# Fitting a nanobody to HPr, edit by edit

The site on the phosphocarrier protein HPr posed a mixed chemical problem: a greasy, helical patch of methionines and isoleucine, bordered by serines, a histidine and charged side chains. A binder had to cover the grease without burying polar groups unpaired.

Target sequence: MSEANGQPLVRELPILNKKGLHARASAKFVQTVENFPDAEVKVTRNGETVHGSSIMGLMMLSAGIGSSITVETSGAQAAEAMAAIEALLADRFHEEE

Starting nanobody: QVQLQESGGGLVQAGGSLRLSCAASGTTVSRNEMGWYRQAPGKEREFVATINKSGYTYYADSVKGRFTISRDNAKNTVYLQMNSLKPEDTAVYYCAVLVIEYGSGSGDTIYWGQGTQVTVSS

Predicted complex (target, then binder):
Amino acid sequence: MSEANGQPLVRELPILNKKGLHARASAKFVQTVENFPDAEVKVTRNGETVHGSSIMGLMMLSAGIGSSITVETSGAQAAEAMAAIEALLADRFHEEE
Amino acid sequence: QVQLQESGGGLVQAGGSLRLSCAASGTTVSRNEMGWYRQAPGKEREFVATINKSGYTYYADSVKGRFTISRDNAKNTVYLQMNSLKPEDTAVYYCAVLVIEYGSGSGDTIYWGQGTQVTVSS
């Protein structure tokens, strides 16, 4: 199947892990994003937009369980990055809670 | 004890430049995510720039192309070069380091500097 030509994707994704975007979860988010060097990732909550490659930026969104974040991916690997981010969040950042 | 000391702030006219420095002790700048944040009066602290331990740098859209974060590992110091300054860049600028610990009981810790004032006049 042909890849998209770097068309931006925007998704609102729920936070399902107990601690939300705390340091360890944010670090896993960043590690996931770094697997896709041809994708740019931005994350927005409550009108604040941060880059998806900044652990401290993600933490400052203060996204707890039950909240959501808006993720935008762009570039040649936008679809792959989005799919990986969706999987990570759905799996509660690989946390037991 | 982790300590961060900012310097280099001041009053500058719009279009001018400043270089902020953040000298760290009690932690190693090359082994942790380091960042710059700012807080204008009456507003919440906002992200400006980070450099992660892998060397990737990230910027708020409002400063992209004008500000550059860098580090000097030998001096254990992080810098923020600020060019083409605008009045809306006026704020107290804070250096920060994120220390993530694995193990029992310890969580993440963000250490903040005391801040340095940047004032950009028209």

All structures and outcomes here were computed, and only experiments could confirm them. Numbering runs sequentially along each chain, not by an antibody scheme. A script chose the nanobody edits, and each mutant was built on and compared with the baseline, the best design up to that point.

## 1. G35L

G35L ranked lower and was dropped. The binder's Gly35, in CDR1, had only grazed HPr's Met56, and with leucine there was no reliable binding pose. There may simply have been no room for a branched side chain.

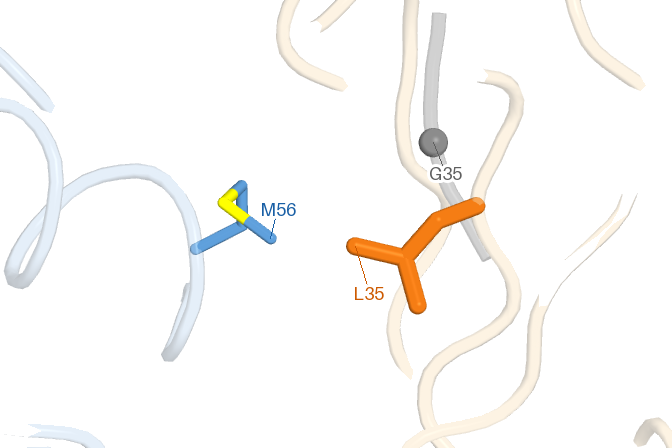
G35L beside HPr's Met56, with the old side chain gray, the new one orange and target residues blue, as in all close-ups. Throughout, dashed lines are the polar contacts of just the one model drawn; the description keeps to bonds found in a majority of the models.

## 2. E33V + Y58H + L98Y + I100Y

E33V + Y58H + L98Y + I100Y was predicted to be deleterious, and no dependable pose emerged. The binder's Glu33 had hydrogen-bonded to HPr's Ser54 and the backbone of Ile55 and Met56, which valine's side chain cannot do. The other edits changed residues lying against the target's His51, Ala23 and methionine patch, so the cause stayed open.

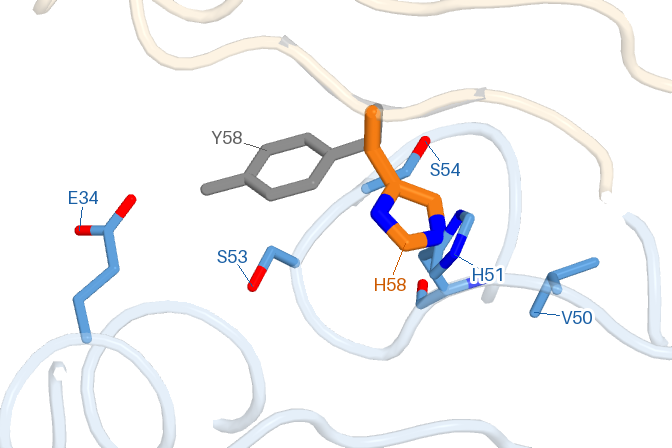
Y58H, laid onto the earlier pose, near HPr's His51, Ser53 and Ser54.

## 3. Y58V + Y59R

Y58V + Y59R ranked higher and became the baseline. In CDR2, Val58 packed against HPr's His51 and Ser53 as tyrosine had, suggesting that the ring was dispensable. Arg59 did not hold Tyr59's backbone hydrogen bond to the target's His51, so the contacts did not explain the gain.

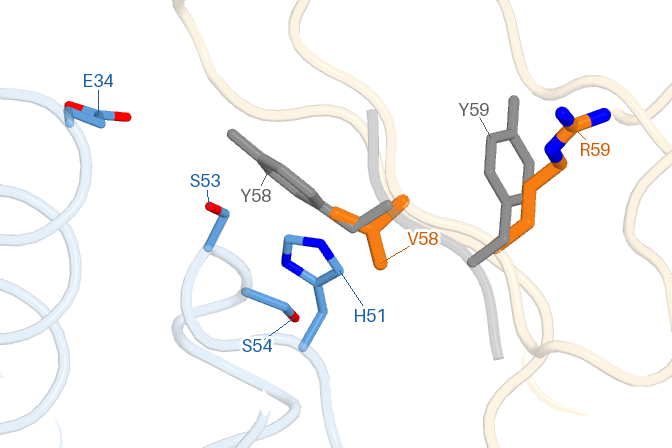
Y58V + Y59R with HPr's Glu34, His51, Ser53 and Ser54.

## 4. T109G

T109G was predicted to be beneficial and was carried forward. Neither residue at this CDR3 position touched HPr consistently. Glycine permits backbone angles that threonine resists, so it may have helped the loop settle.

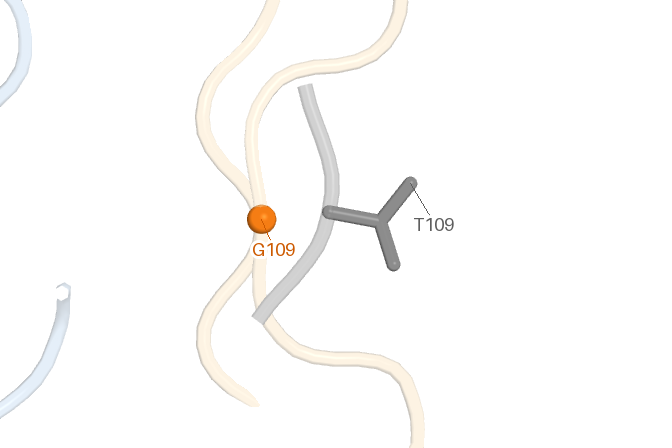
T109G, with no target residue close enough to draw.

## 5. I110V

With I110V, the design ranked lower, so isoleucine stayed. The binder's Ile110 had spanned HPr's Met56, Met59 and Met60, whereas valine, one carbon shorter, missed Met60. As a lone edit, it gave good evidence that hydrophobic reach mattered here.

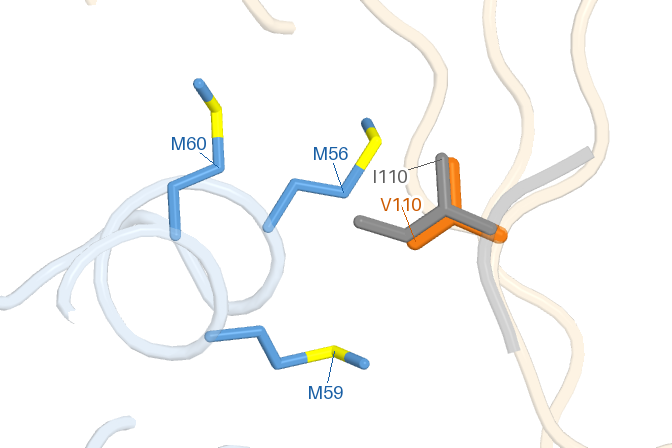
I110V against HPr's Met56, Met59 and Met60.

## 6. Y56W + L98P + I100D + Y102K

Y56W + L98P + I100D + Y102K ranked below the baseline. In CDR3, Pro98 lost HPr's Met59, Asp100 lost Ala23, and Lys102 made no lasting contact. The backbone hydrogen bonds from binder residues 101 and 103 to the target's Arg24 vanished, along with Asp108's salt bridge, suggesting a displaced loop. In CDR2, Trp56 leaned on HPr's His51 instead of Ser53.

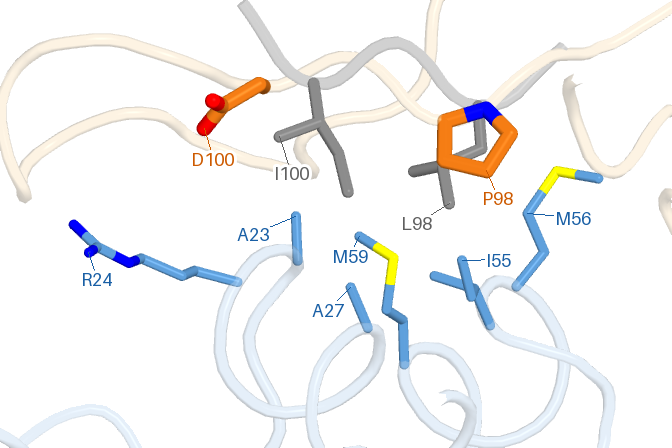
L98P + I100D near HPr's Ala23, Arg24, Ile55, Met56 and Met59.

## 7. N52G + Y56R + L98V

N52G + Y56R + L98V ranked higher, and all three edits were kept. The binder's Val98 covered HPr's Ile55, Met56 and Met59 just as leucine had, and framework Tyr37 gained packing against Met56. Gly52 gave up a faint contact with the target's Glu34, while Arg56 only brushed Glu34 and Ser53. Closer seating was plausible, but no single edit could be credited.

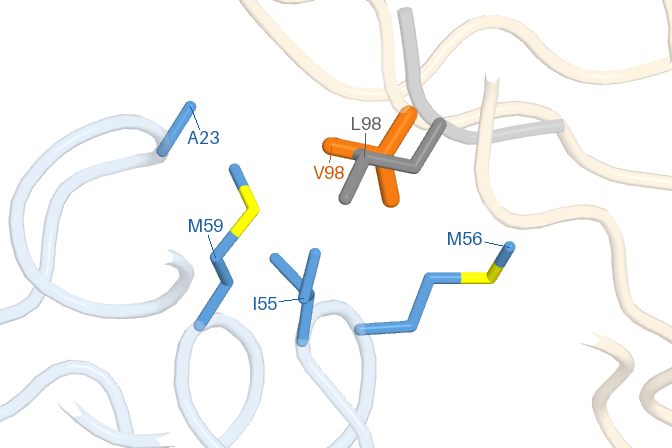
L98V with HPr's Ala23, Ile55, Met56 and Met59.

## 8. V58Y + I100E + G109V

V58Y + I100E + G109V was predicted to be strongly deleterious, with no trustworthy pose. The binder's Ile100 had rested on HPr's Ala23 and Arg24, and glutamate offered that alanine a charge in place of a nonpolar partner. The mutant also restored the ring near the target's His51 and removed the binder's flexible Gly109.

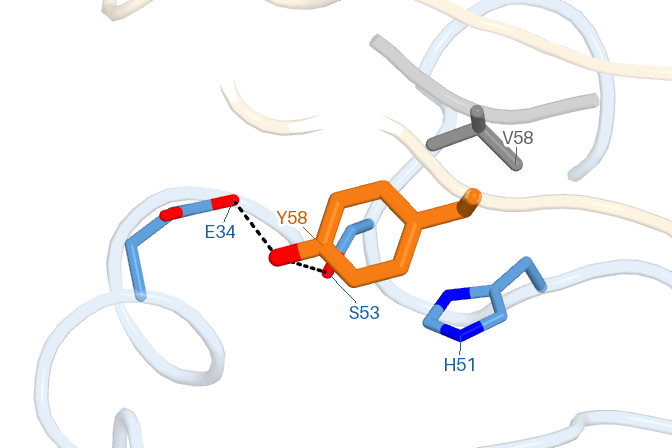
V58Y beside HPr's Glu34, His51 and Ser53.

## 9. M34L + E101I + G109P

M34L + E101I + G109P ranked far lower. Pro109 packed against HPr's Ala23 and Met59, but the binder's Val98 lost Met59, Ile110 lost Met60, and Asp108 lost its salt bridge to Arg24. Proline's rigidity may have reshaped CDR3, although the edits at 34 and 101, both at most marginal contacts, could have contributed.

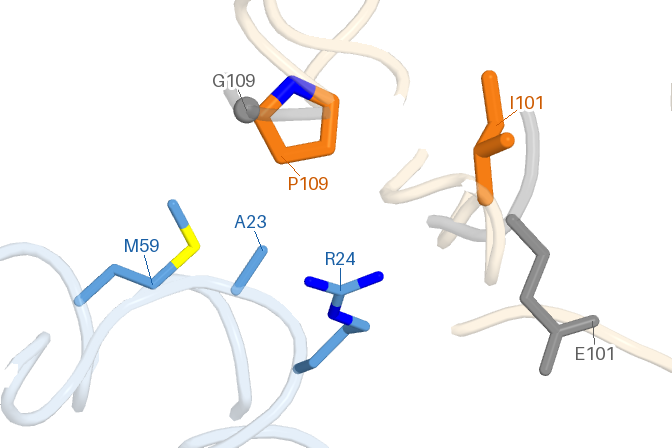
G109P + E101I near HPr's Ala23, Arg24 and Met59.

## 10. R56Y + A96W + V99L

R56Y + A96W + V99L also ranked much lower. The binder's Tyr56 packed against HPr's Ser53, and Leu99 skimmed Ala23 as valine had. Trp96 kept alanine's contact with the target's Met56, and framework Trp112 joined it, but Ile110 lost Met60. The added bulk may have crowded the patch.

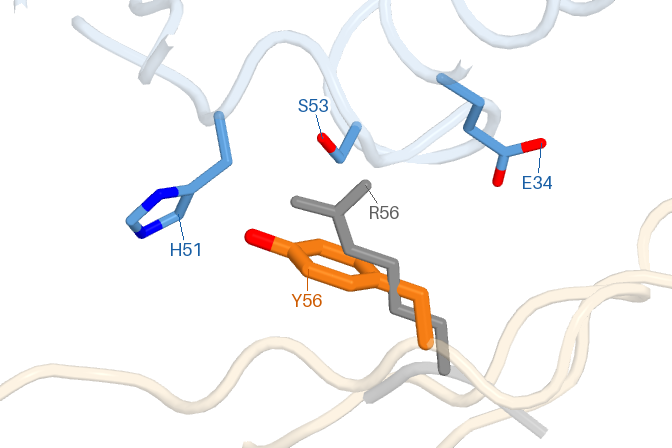
R56Y with HPr's Glu34, His51 and Ser53.

## 11. V98K + G105R + I110S

The prediction for V98K + G105R + I110S was strongly deleterious, without a credible pose. Lysine and serine replaced the binder's main hydrophobic cover for HPr's Ile55, Met56, Met59 and Met60, and burying such polar groups is costly. Arg105 also put a positive charge near the target's Arg24.

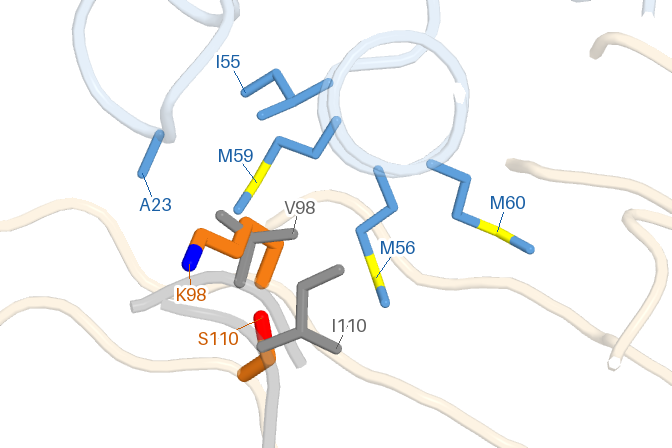
V98K + I110S at HPr's Ile55, Met56, Met59 and Met60.

## 12. E33L + T50N + D108F

E33L + T50N + D108F ranked far below the baseline, and its pose was uncertain. The binder lost both carboxylates that had paired with HPr: Glu33 at Ser54 and the adjoining backbone, and Asp108 at Arg24. Nonpolar replacements could supply neither interaction. The binder's Thr50 had only skirted the target's Ser54 and Met56.

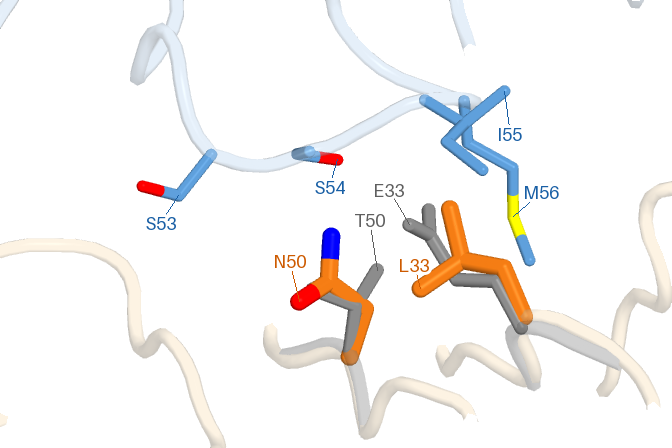
E33L + T50N, laid onto the earlier pose, near HPr's Ser54, Ile55 and Met56.

## 13. T28G + R31I + V58N + E101S

T28G + R31I + V58N + E101S ranked higher and became the baseline. Where the binder's Val58 had packed only against HPr's His51, Asn58 also reached Ser53 and hydrogen-bonded to its side chain and backbone. An amide, both donor and acceptor, suited that polar edge. Ser101 made a backbone hydrogen bond to the target's Arg24, and the binder's Arg56 gained packing against Ser53. The CDR1 edits made no steady contact, and individual contributions were not separated.

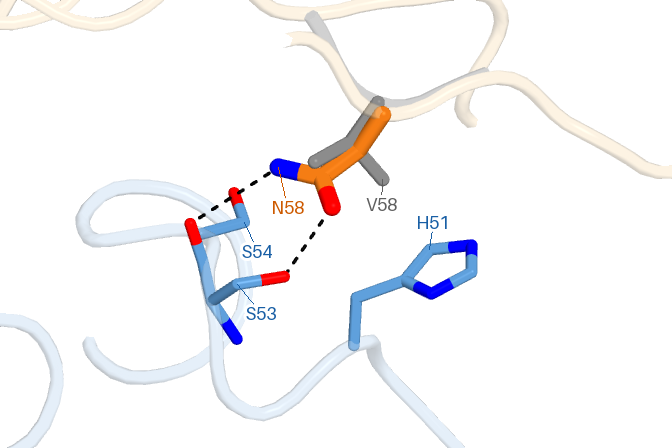
V58N with HPr's His51, Ser53 and Ser54.

## 14. E33M + N58E + G103S

E33M + N58E + G103S was predicted to be highly deleterious. The binder's Met33 still packed against HPr's Ser54, Ile55 and Met56, but without the hydrogen bonds. Glu58 lost the bond to the target's Ser53 backbone, and Ser103 lost glycine's bond to Arg24. A new salt bridge from the binder's Arg56 to HPr's Glu34 did not compensate.

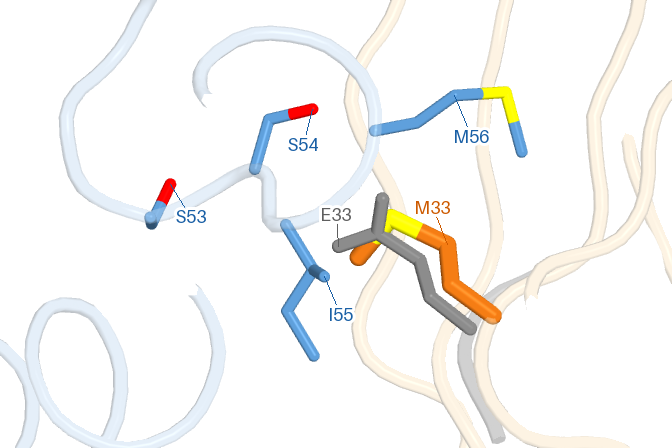
E33M beside HPr's Ser53, Ser54, Ile55 and Met56.

## 15. T50L + S54I + N58G

T50L + S54I + N58G, all in CDR2, ranked lower. Gly58 surrendered asparagine's contacts with HPr's His51 and Ser53, a likely cost. Leu50 packed against the target's Ser54, whereas threonine had packed against Met56, and the binder's Ile54 lost a faint contact with HPr's Glu34.

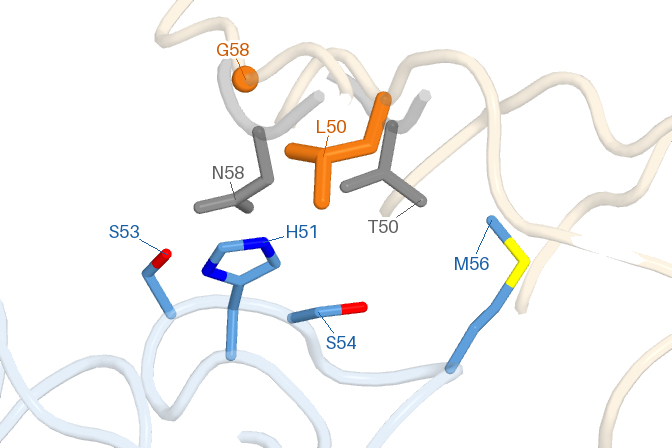
N58G + T50L near HPr's His51, Ser53, Ser54 and Met56.

## 16. N32S

N32S was predicted to be about neutral, and the baseline was retained. Asparagine and serine both just grazed HPr's Ile55, so little apparently depended on this CDR1 swap.

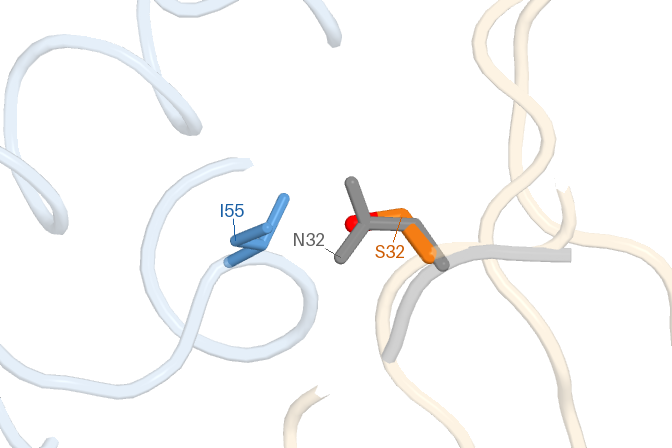
N32S beside HPr's Ile55.

## 17. E33T + V97W + V99L + G105D

E33T + V97W + V99L + G105D ranked far lower. The binder's Thr33 kept only packing against HPr's Met56, probably being too short for glutamate's hydrogen bonds. Trp97, Leu99 and Asp105 added no firm contact. The binder's Ser104 replaced Gly103 in bonding to the target's Arg24, while Asn58 lost its bond to the Ser53 backbone.

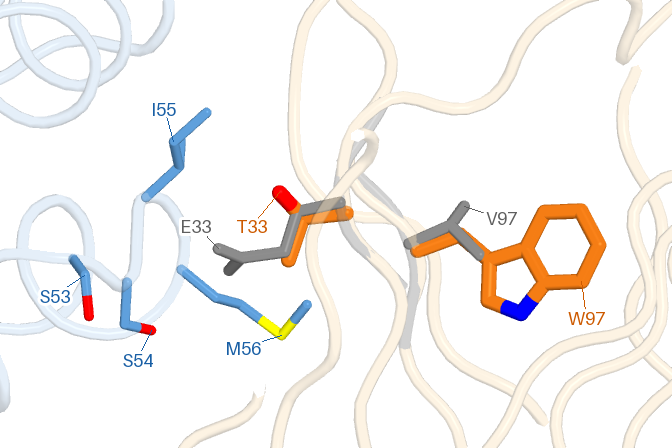
E33T + V97W near HPr's Ser54, Ile55 and Met56.

## 18. N58Y + D108Y + G109I

A large drop in rank followed N58Y + D108Y + G109I. The binder's Tyr58 bonded to HPr's Ser53 side chain but not its backbone. Tyr108 traded the Arg24 salt bridge for packing against the target's Ala23, Ala27 and Ile55. Ile109 made no steady contact, and the binder's Val98 and Ile100 lost HPr's Met59 and Ala23, respectively, hinting at a shifted CDR3.

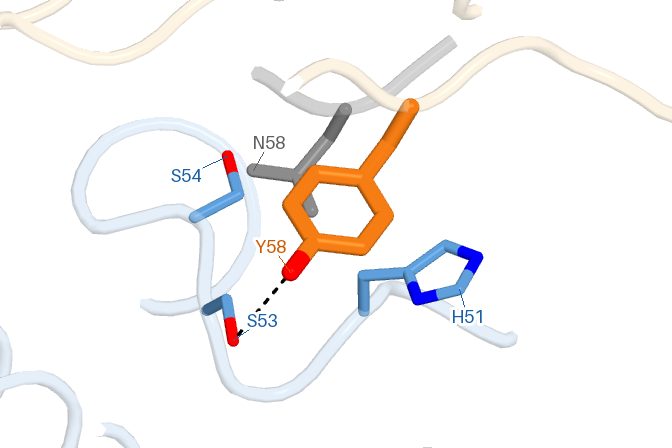
N58Y with HPr's His51, Ser53 and Ser54.

## 19. E33G + N58S + V97I + I110D

E33G + N58S + V97I + I110D was predicted to be severely deleterious and gave no reliable pose. It removed the binder's Glu33 carboxylate, shortened its partner for HPr's Ser53, and put a charge where Ile110 had covered the target's methionines. Any of these seemed likelier to matter than the conservative edit at the peripheral position 97.

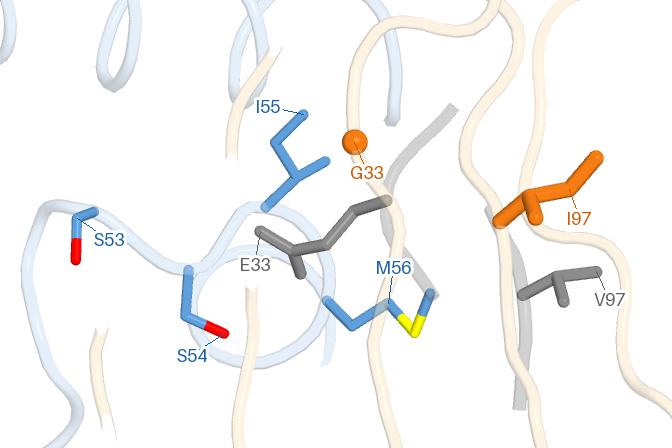
E33G + V97I near HPr's Ser54, Ile55 and Met56.

## The resulting design

Mutant 13 was the best overall, ranking far higher than the start with a confidently predicted interface. It carried T28G + R31I + N52G + Y56R + Y58N + Y59R + L98V + E101S + T109G.

Final sequence: QVQLQESGGGLVQAGGSLRLSCAASGTGVSINEMGWYRQAPGKEREFVATIGKSGRTNRADSVKGRFTISRDNAKNTVYLQMNSLKPEDTAVYYCAVVVISYGSGSGDGIYWGQGTQVTVSS

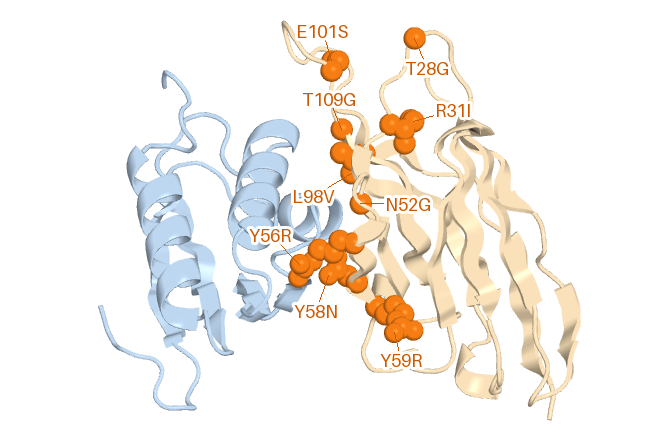
The final complex, with HPr pale blue, the nanobody pale orange and side chains differing from the start as orange spheres.

## What HPr wants from a binder

The predictions favored aliphatic cover for HPr's Ile55, Met56, Met59 and Met60: valine at binder position 98 and isoleucine at 110, supported by Tyr37, Thr50, Ala96 and Trp112. The binder's Ile100 gave the target's Ala23 a nonpolar partner.

Around that patch, they favored matched polar groups: the binder's Glu33 for HPr's Ser54 and the following backbone, Asn58 for Ser53, and Asp108 plus the backbone of residues 101 and 103 for Arg24. Glycine was preferred at binder positions 35 and 109.

They disfavored shortening Ile110, placing charges on the hydrophobic patch, adding bulk beside it, and trading hydrogen bonds or the Arg24 salt bridge for packing. Only the preferences at 35, 109 and 110 rested on single edits; the rest were inferred from contacts and combined edits.